# Design review: a minibinder for the IFT80 homolog

The most distinctive residue of this site is a tryptophan, a broad aromatic surface with greasy residues and a pair of acids close by. The target is intraflagellar transport protein 80 homolog, from Euteleostomi, possibly a single domain of it; the protein belongs to the machinery that builds cilia. The binder is an 88-residue minibinder. Every structure and every ranking here was computed by prediction; nothing was measured at the bench.

Target sequence: MLRSTLAQQGTPVYSVAWGPDSEKVLYTSGKQLIIKPLQPNAKVLQWKAHDGVILKVDWNSVNDLILSAGEDCKYKVWDSYGRLLYSSQPHEYPVTSVAWALDGELFAVGS

Starting design: MESFLDLPPEEEVERAYERVKEFLSQGFTLGLLKRKDSGSPNVGAEFYYDPETDRIEPRDFGGSVSDEELREALIRFARVFEKYLERR

Modelled complex:
Amino acid sequence: MLRSTLAQQGTPVYSVAWGPDSEKVLYTSGKQLIIKPLQPNAKVLQWKAHDGVILKVDWNSVNDLILSAGEDCKYKVWDSYGRLLYSSQPHEYPVTSVAWALDGELFAVGS
Amino acid sequence: MESFLDLPPEEEVERAYERVKEFLSQGFTLGLLKRKDSGSPNVGAEFYYDPETDRIEPRDFGGSVSDEELREALIRFARVFEKYLERR
């Protein structure tokens, strides 16, 4: 009986967030972001978002925007189609935390 | 009895400034989104602490943020921060 140690060889998911109305799931895979819709037959969106491992994401349901941050010492803002809206200058250390304020107009970033 | 009144805005701004500055000095950055008339989001400013001047410095990008918008953003951050620290 092969215990599936293969599941232990997959890329870790460091962060998960729901999209608006719980219709999609956003999660990390190394340097990539993945948006997986729950709706049958909907296409999965996947793209290289950072030049280092992504550590945190946040998807605000009011503004429908995505924050991401990681080991490339940057945070980025994306729309729900994976289009880049803003890429920060590099911070001194990896960016380990991002969060939207509830209203989606303010956000915080920590290293 | 007289009705309750809001605190003077200048005192609130001063308190907000010091609270936000303290928060940013611990290694945080705060951001403000400003939407264009078209409805597309545009990140309007970042706020960071400059230890050389001991001030909060804005960095505009994509669009301009007025002094009034900056004041309002600082107050909103400080109020959120106070609620987080004052458990209910």

That tryptophan is the target's W100. In the starting model, the binder's first strand ran beside target residues E105 to V109, with T29, G31 and L33 making backbone H-bonds to V109, F107 and E105. L33 also packed on W100, while L32 and F77 covered the target's L106, and L30 sat on A108. On helix 2, R76 formed salt bridges with the target's D103 and E105. On strand 2, E46 made H-bonds to the target's Y75 and Y86.

Trial 1. The edits were G31Y, in the middle of strand 1, and R76Y, on helix 2. Predicted binding was weaker, and the working design stayed as it was. Y76 still made H-bonds to D103 and packed on L106, but the salt bridges to D103 and E105 were gone. Y31 kept the backbone H-bond to F107 and added packing on Y75, F107 and V109. The pose shifted, though, and E46 lost its H-bonds to both target tyrosines. Losing a positive charge opposite two acids probably hurt, but the trial can't separate that from the effect of G31Y.

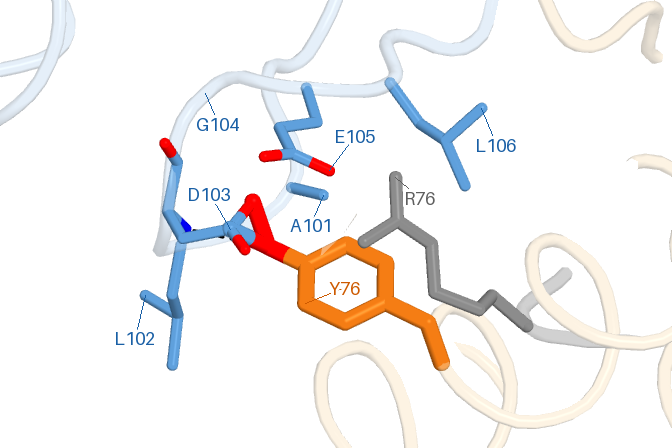
Close-up of R76Y near the target's D103, E105 and L106, with the old side chain gray, the new one orange and the target's residues blue. Here and below, any dashes link polar atoms that lie close in one sampled model; the text goes by what most predictions agree on, which may be fewer bonds.

Trial 2. Three edits came together: L30V and G31P on strand 1, and F61M in a loop. The result was a poorer predicted binder, so none was kept. Before the edits, L30 packed on A108, G31 made its backbone H-bond to F107, and F61 packed on Y86. Afterward the model settled on no trustworthy placement, so the new contacts can't be read. Proline has less capacity for backbone H-bonds than glycine, which makes G31P a plausible cause, though not an isolated one.

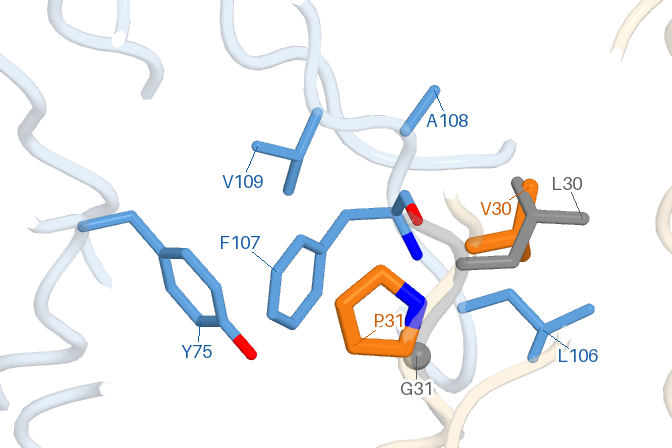
Close-up of G31P and L30V near the target's Y75, F107 and A108.

Trial 3. L32N on strand 1, V43D on strand 2 and F77T on helix 2 were tried together. Predicted binding weakened, and the working design was unchanged. L32 and F77 had both packed on the target's L106, while V43 had no lasting contact. The edited complex again had no reliable pose. Polar side chains facing a leucine are a likely reason, but the three edits share the blame.

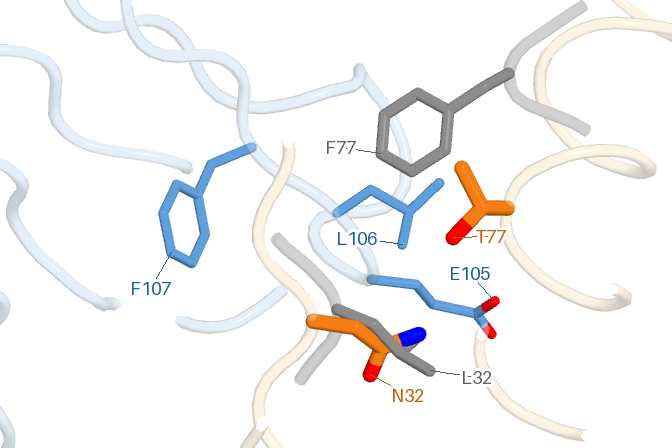
Close-up of L32N and F77T near the target's E105, L106 and F107.

Trial 4. The edits were F28Q, in the loop before strand 1; L33V, on that strand; and F61M, seen earlier in trial 2. This was a better predicted binder, and all three edits were carried forward. The side chain of Q28 made an H-bond to the backbone of G110, where F28 had packed. V33 kept the backbone H-bond to E105 and its packing on W100 and E105, and now also reached L65 and F107. M61 still packed on Y86. The wider hydrophobic contact at V33 may have helped, but no edit was tested alone.

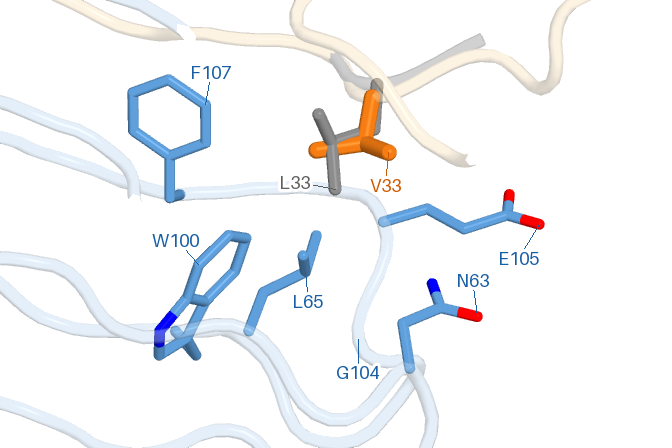
Close-up of L33V near the target's L65, W100, E105 and F107.

Trial 5. V33A and V43S trimmed two valines on neighboring strands. Predicted binding was weaker, and both edits were dropped. A33 held its backbone H-bond to E105 and its packing on W100 and F107, but lost L65 and the packing on E105. In the working design V43 had come to pack on V77, Y86 and F107; S43 touched none of them steadily. M61 gained F107, while P41 lost L65. The likeliest reason is the loss of hydrophobic surface, shared between the two positions.

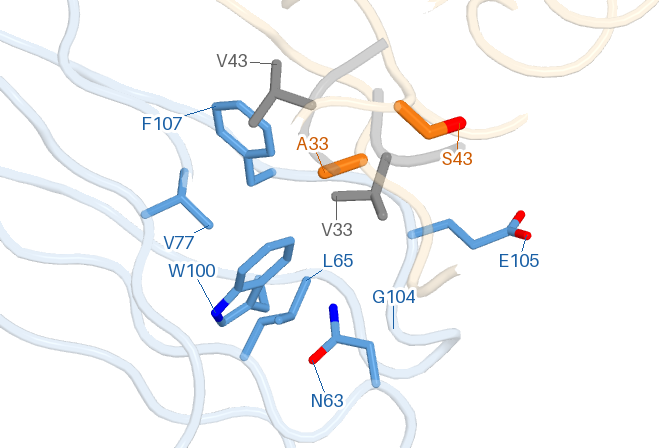
Close-up of V33A and V43S near the target's L65, V77, W100 and F107.

Trial 6. L32M was made alone, on strand 1. Predicted binding was about the same, and the edit was not carried forward. M32 packed on L106 just as L32 had, and the only change elsewhere was that V33 no longer packed on E105. Both side chains are hydrophobic and similar in size, which probably explains the tie.

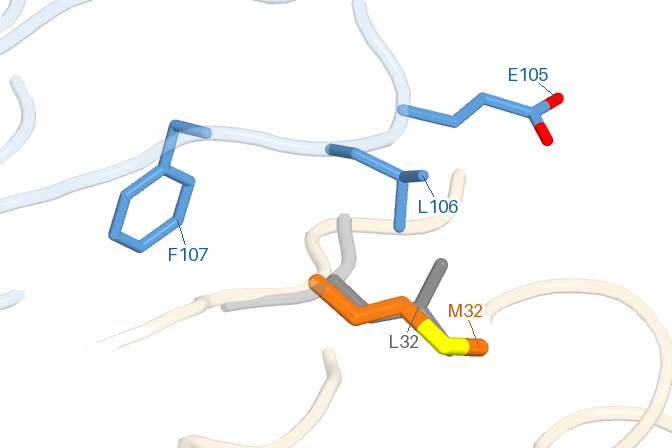
Close-up of L32M near the target's E105, L106 and F107.

Trial 7. E2S, in the loop at the binder's start, was paired with N42D on strand 2. The pair left predicted binding roughly level, and the working design stood. Residue 2 had no steady contact before or after, and N42 had only grazed L85, a touch that D42 lost. T29 gained packing on Y75 as E46 lost its own there. With so little contact at either position, a small effect is unsurprising.

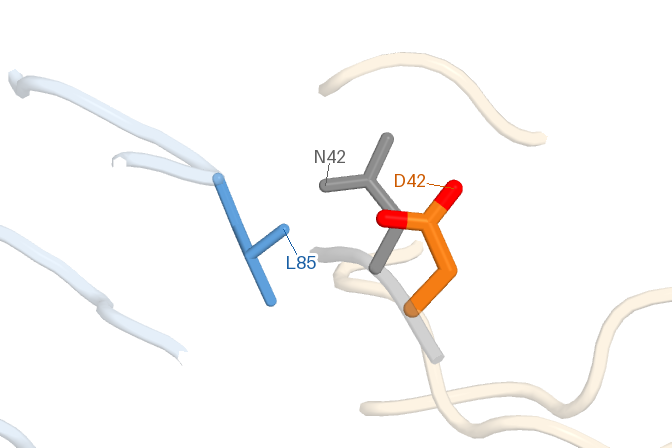
Close-up of N42D near the target's L85.

Trial 8. V33A returned, now with P41D and E46D on strand 2. The combination was a poorer predicted binder and was set aside. A33 again lost L65 and E105 packing, and D41 gave up P41's contact with L65. D46 kept an H-bond to Y75 but lost the one to Y86, along with its packing on both tyrosines. V43 also lost its contacts. Aspartate carries the same charge as glutamate on a shorter side chain, so reduced reach may have contributed.

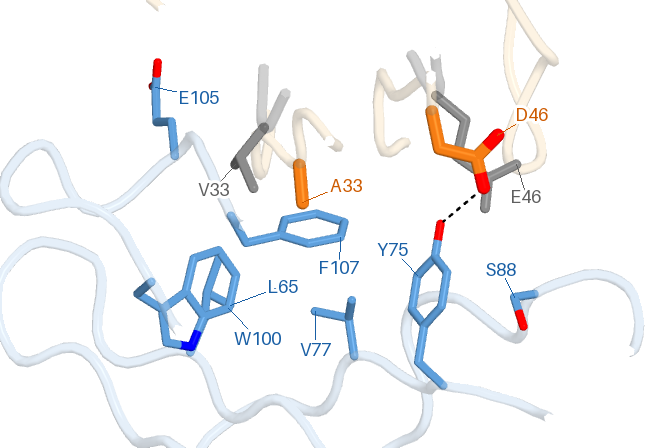
Close-up of V33A and E46D near the target's L65, Y75, W100 and F107.

Trial 9. L32M and E46D were combined with R76F on helix 2. Predicted binding fell, and nothing was carried forward. M32 still covered L106, and D46 again kept only its H-bond to Y75. F76 packed on L106 but could not replace the salt bridges to D103 and E105. Since L32M alone had made little difference, the loss more likely came from the other two edits, perhaps through the missing positive charge.

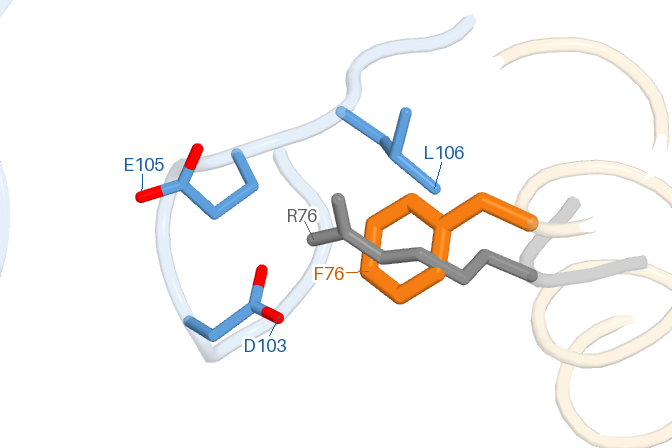
Close-up of R76F near the target's D103, E105 and L106.

Trial 10. The edits were F23I on helix 1, Q28Y in the loop before strand 1, and F77Y on helix 2. Overall, predicted binding hardly moved, and the working design remained. I23 lost F23's packing on A108, and Y28 merely brushed V109 and G110 in place of Q28's H-bond to the G110 backbone. Y77 still packed on L106. The contacts alone don't show why those losses cost so little.

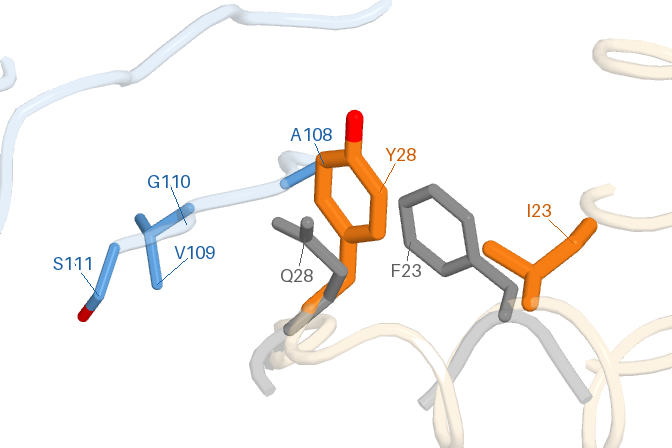
Close-up of F23I and Q28Y near the target's A108, V109 and G110.

Trial 11. E46G, on strand 2, was tested by itself. It gave a poorer predicted binder, and E46 was retained. The glutamate had made H-bonds to Y75 and Y86 and packed on both; G46 had no steady contact with the target. Here the loss belongs to one position, and the missing side chain is the natural explanation.

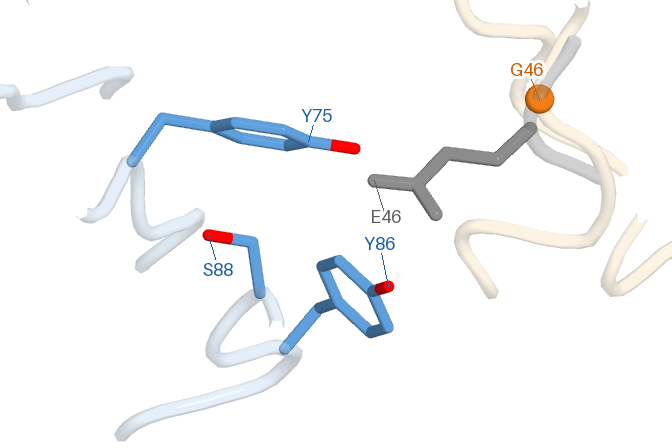
Close-up of E46G near the target's Y75 and Y86.

Trial 12. G31S and R35Q were both on strand 1. Predicted binding was far weaker, and the working design was kept. S31 held the backbone H-bond to F107, packed on that residue and added an H-bond to Y75. Meanwhile E46 lost its H-bond to Y86 and its packing there. Residue 35 had no steady contact either way. The disturbance at E46 fits a loss, but the contacts don't account for its size.

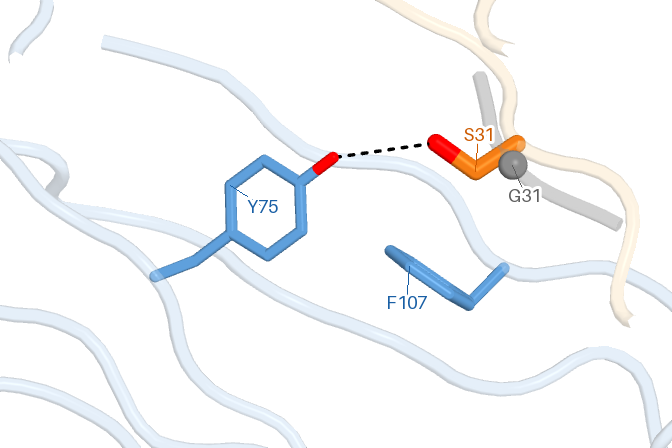
Close-up of G31S near the target's Y75 and F107.

Trial 13. G31F put a large aromatic side chain at the same position, this time alone. The outcome was weaker predicted binding, so G31 stayed. F31 kept the backbone H-bond and packed on Y75, Y86 and F107. In exchange, V43 lost V77 and F107, and E46 lost its packing on Y75. The added bulk probably displaced neighbors that were already well placed.

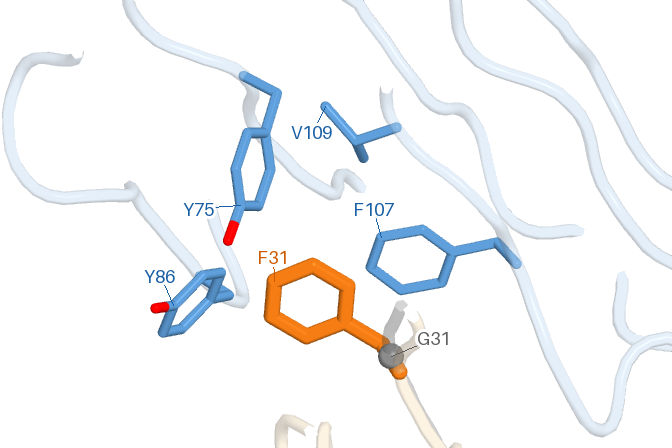
Close-up of G31F near the target's Y75, Y86 and F107.

Trial 14. L30Q on strand 1 was joined by F81Q, in the loop after helix 2. Together they made a poorer predicted binder, and neither was adopted. L30 and F81 had both packed on A108; Q30 only skimmed F107 and A108, and Q81 had no steady contact. Swapping hydrophobic groups for polar ones is the likely cause, with the two positions unseparated.

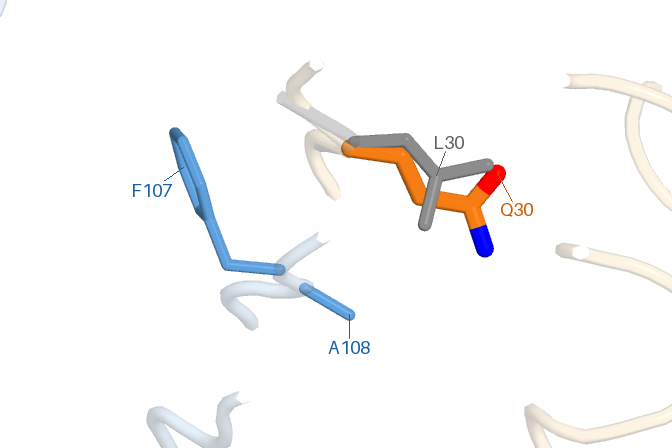
Close-up of L30Q near the target's F107 and A108.

Trial 15. P58V, on strand 3, was a single edit away from the target. It gave a better predicted binder and joined the working design. Neither P58 nor V58 had a steady target contact, so the interface offers no explanation; any benefit was presumably indirect.

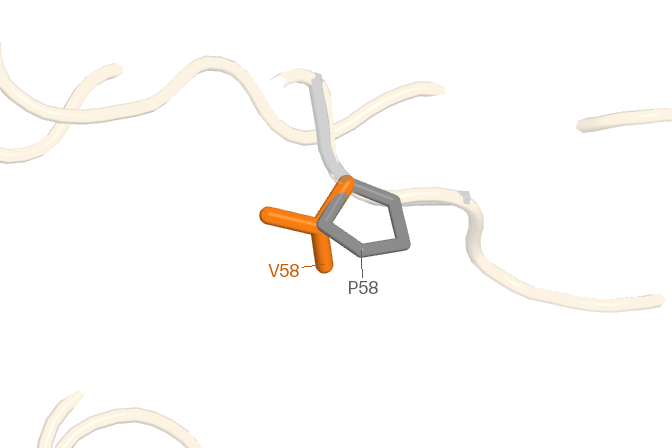
Close-up of P58V, with no target residue near enough to be drawn.

Trial 16. F23Y on helix 1 came with N42F on strand 2. Predicted binding was stronger, and both edits were carried forward. Y23 lightly touched A108 and V109, where F23 had grazed only A108. F42 lost N42's faint contact with L85 and Y86. These small changes don't explain the gain, and the edits weren't separated.

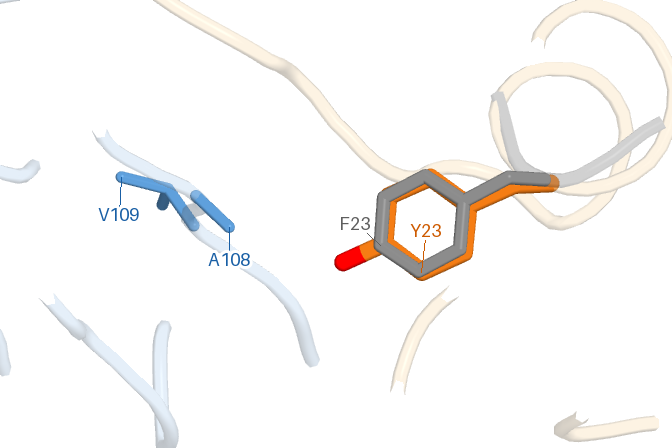
Close-up of F23Y near the target's A108 and V109.

The design from trial 16 was the best overall, and its predicted binding was far stronger than the starting design's. It carried F23Y, F28Q, L33V, N42F, P58V and F61M.

Final design: MESFLDLPPEEEVERAYERVKEYLSQGQTLGLVKRKDSGSPFVGAEFYYDPETDRIEVRDMGGSVSDEELREALIRFARVFEKYLERR

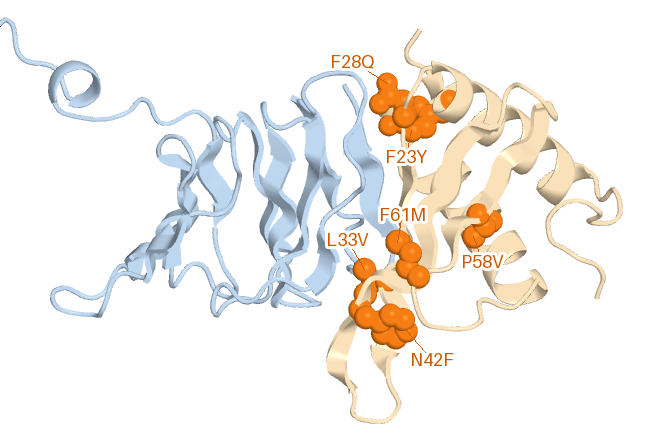
The whole final complex, with the target pale blue, the binder pale orange and the side chains that differ from the start shown as orange spheres.

What this target wants from a binder, as far as the predictions favor anything, is a strand laid beside E105 to V109, with T29, G31 and V33 making the backbone H-bonds. G31 should stay glycine: tyrosine, proline, serine and phenylalanine all ranked worse, although only phenylalanine was tested alone. Next to it, E46 serves the target's Y75 and Y86. Removing its side chain weakened predicted binding, and both trials with the shorter aspartate also ranked lower, in company with other edits.

Around W100, the predictions favor a mid-sized hydrophobic residue at position 33; valine arrived in an improved combination, and both trials with alanine fell back. Hydrophobic side chains also suit L30 and F81 over A108, V43 near V77, Y86 and F107, and P41 against L65, though the polar edits there were never isolated. Facing L106, position 32 accepted leucine or methionine, and F77 has the same greasy role. R76 should keep its positive charge opposite D103 and E105, since both aromatic replacements were in trials that ranked worse.

The main things to avoid are side chains at G31, polar groups against the hydrophobic patch, and the loss of charge at R76 or reach at E46. Positions 23, 42 and 58 deserve an open mind: edits there accompanied predicted gains that the contacts do not explain.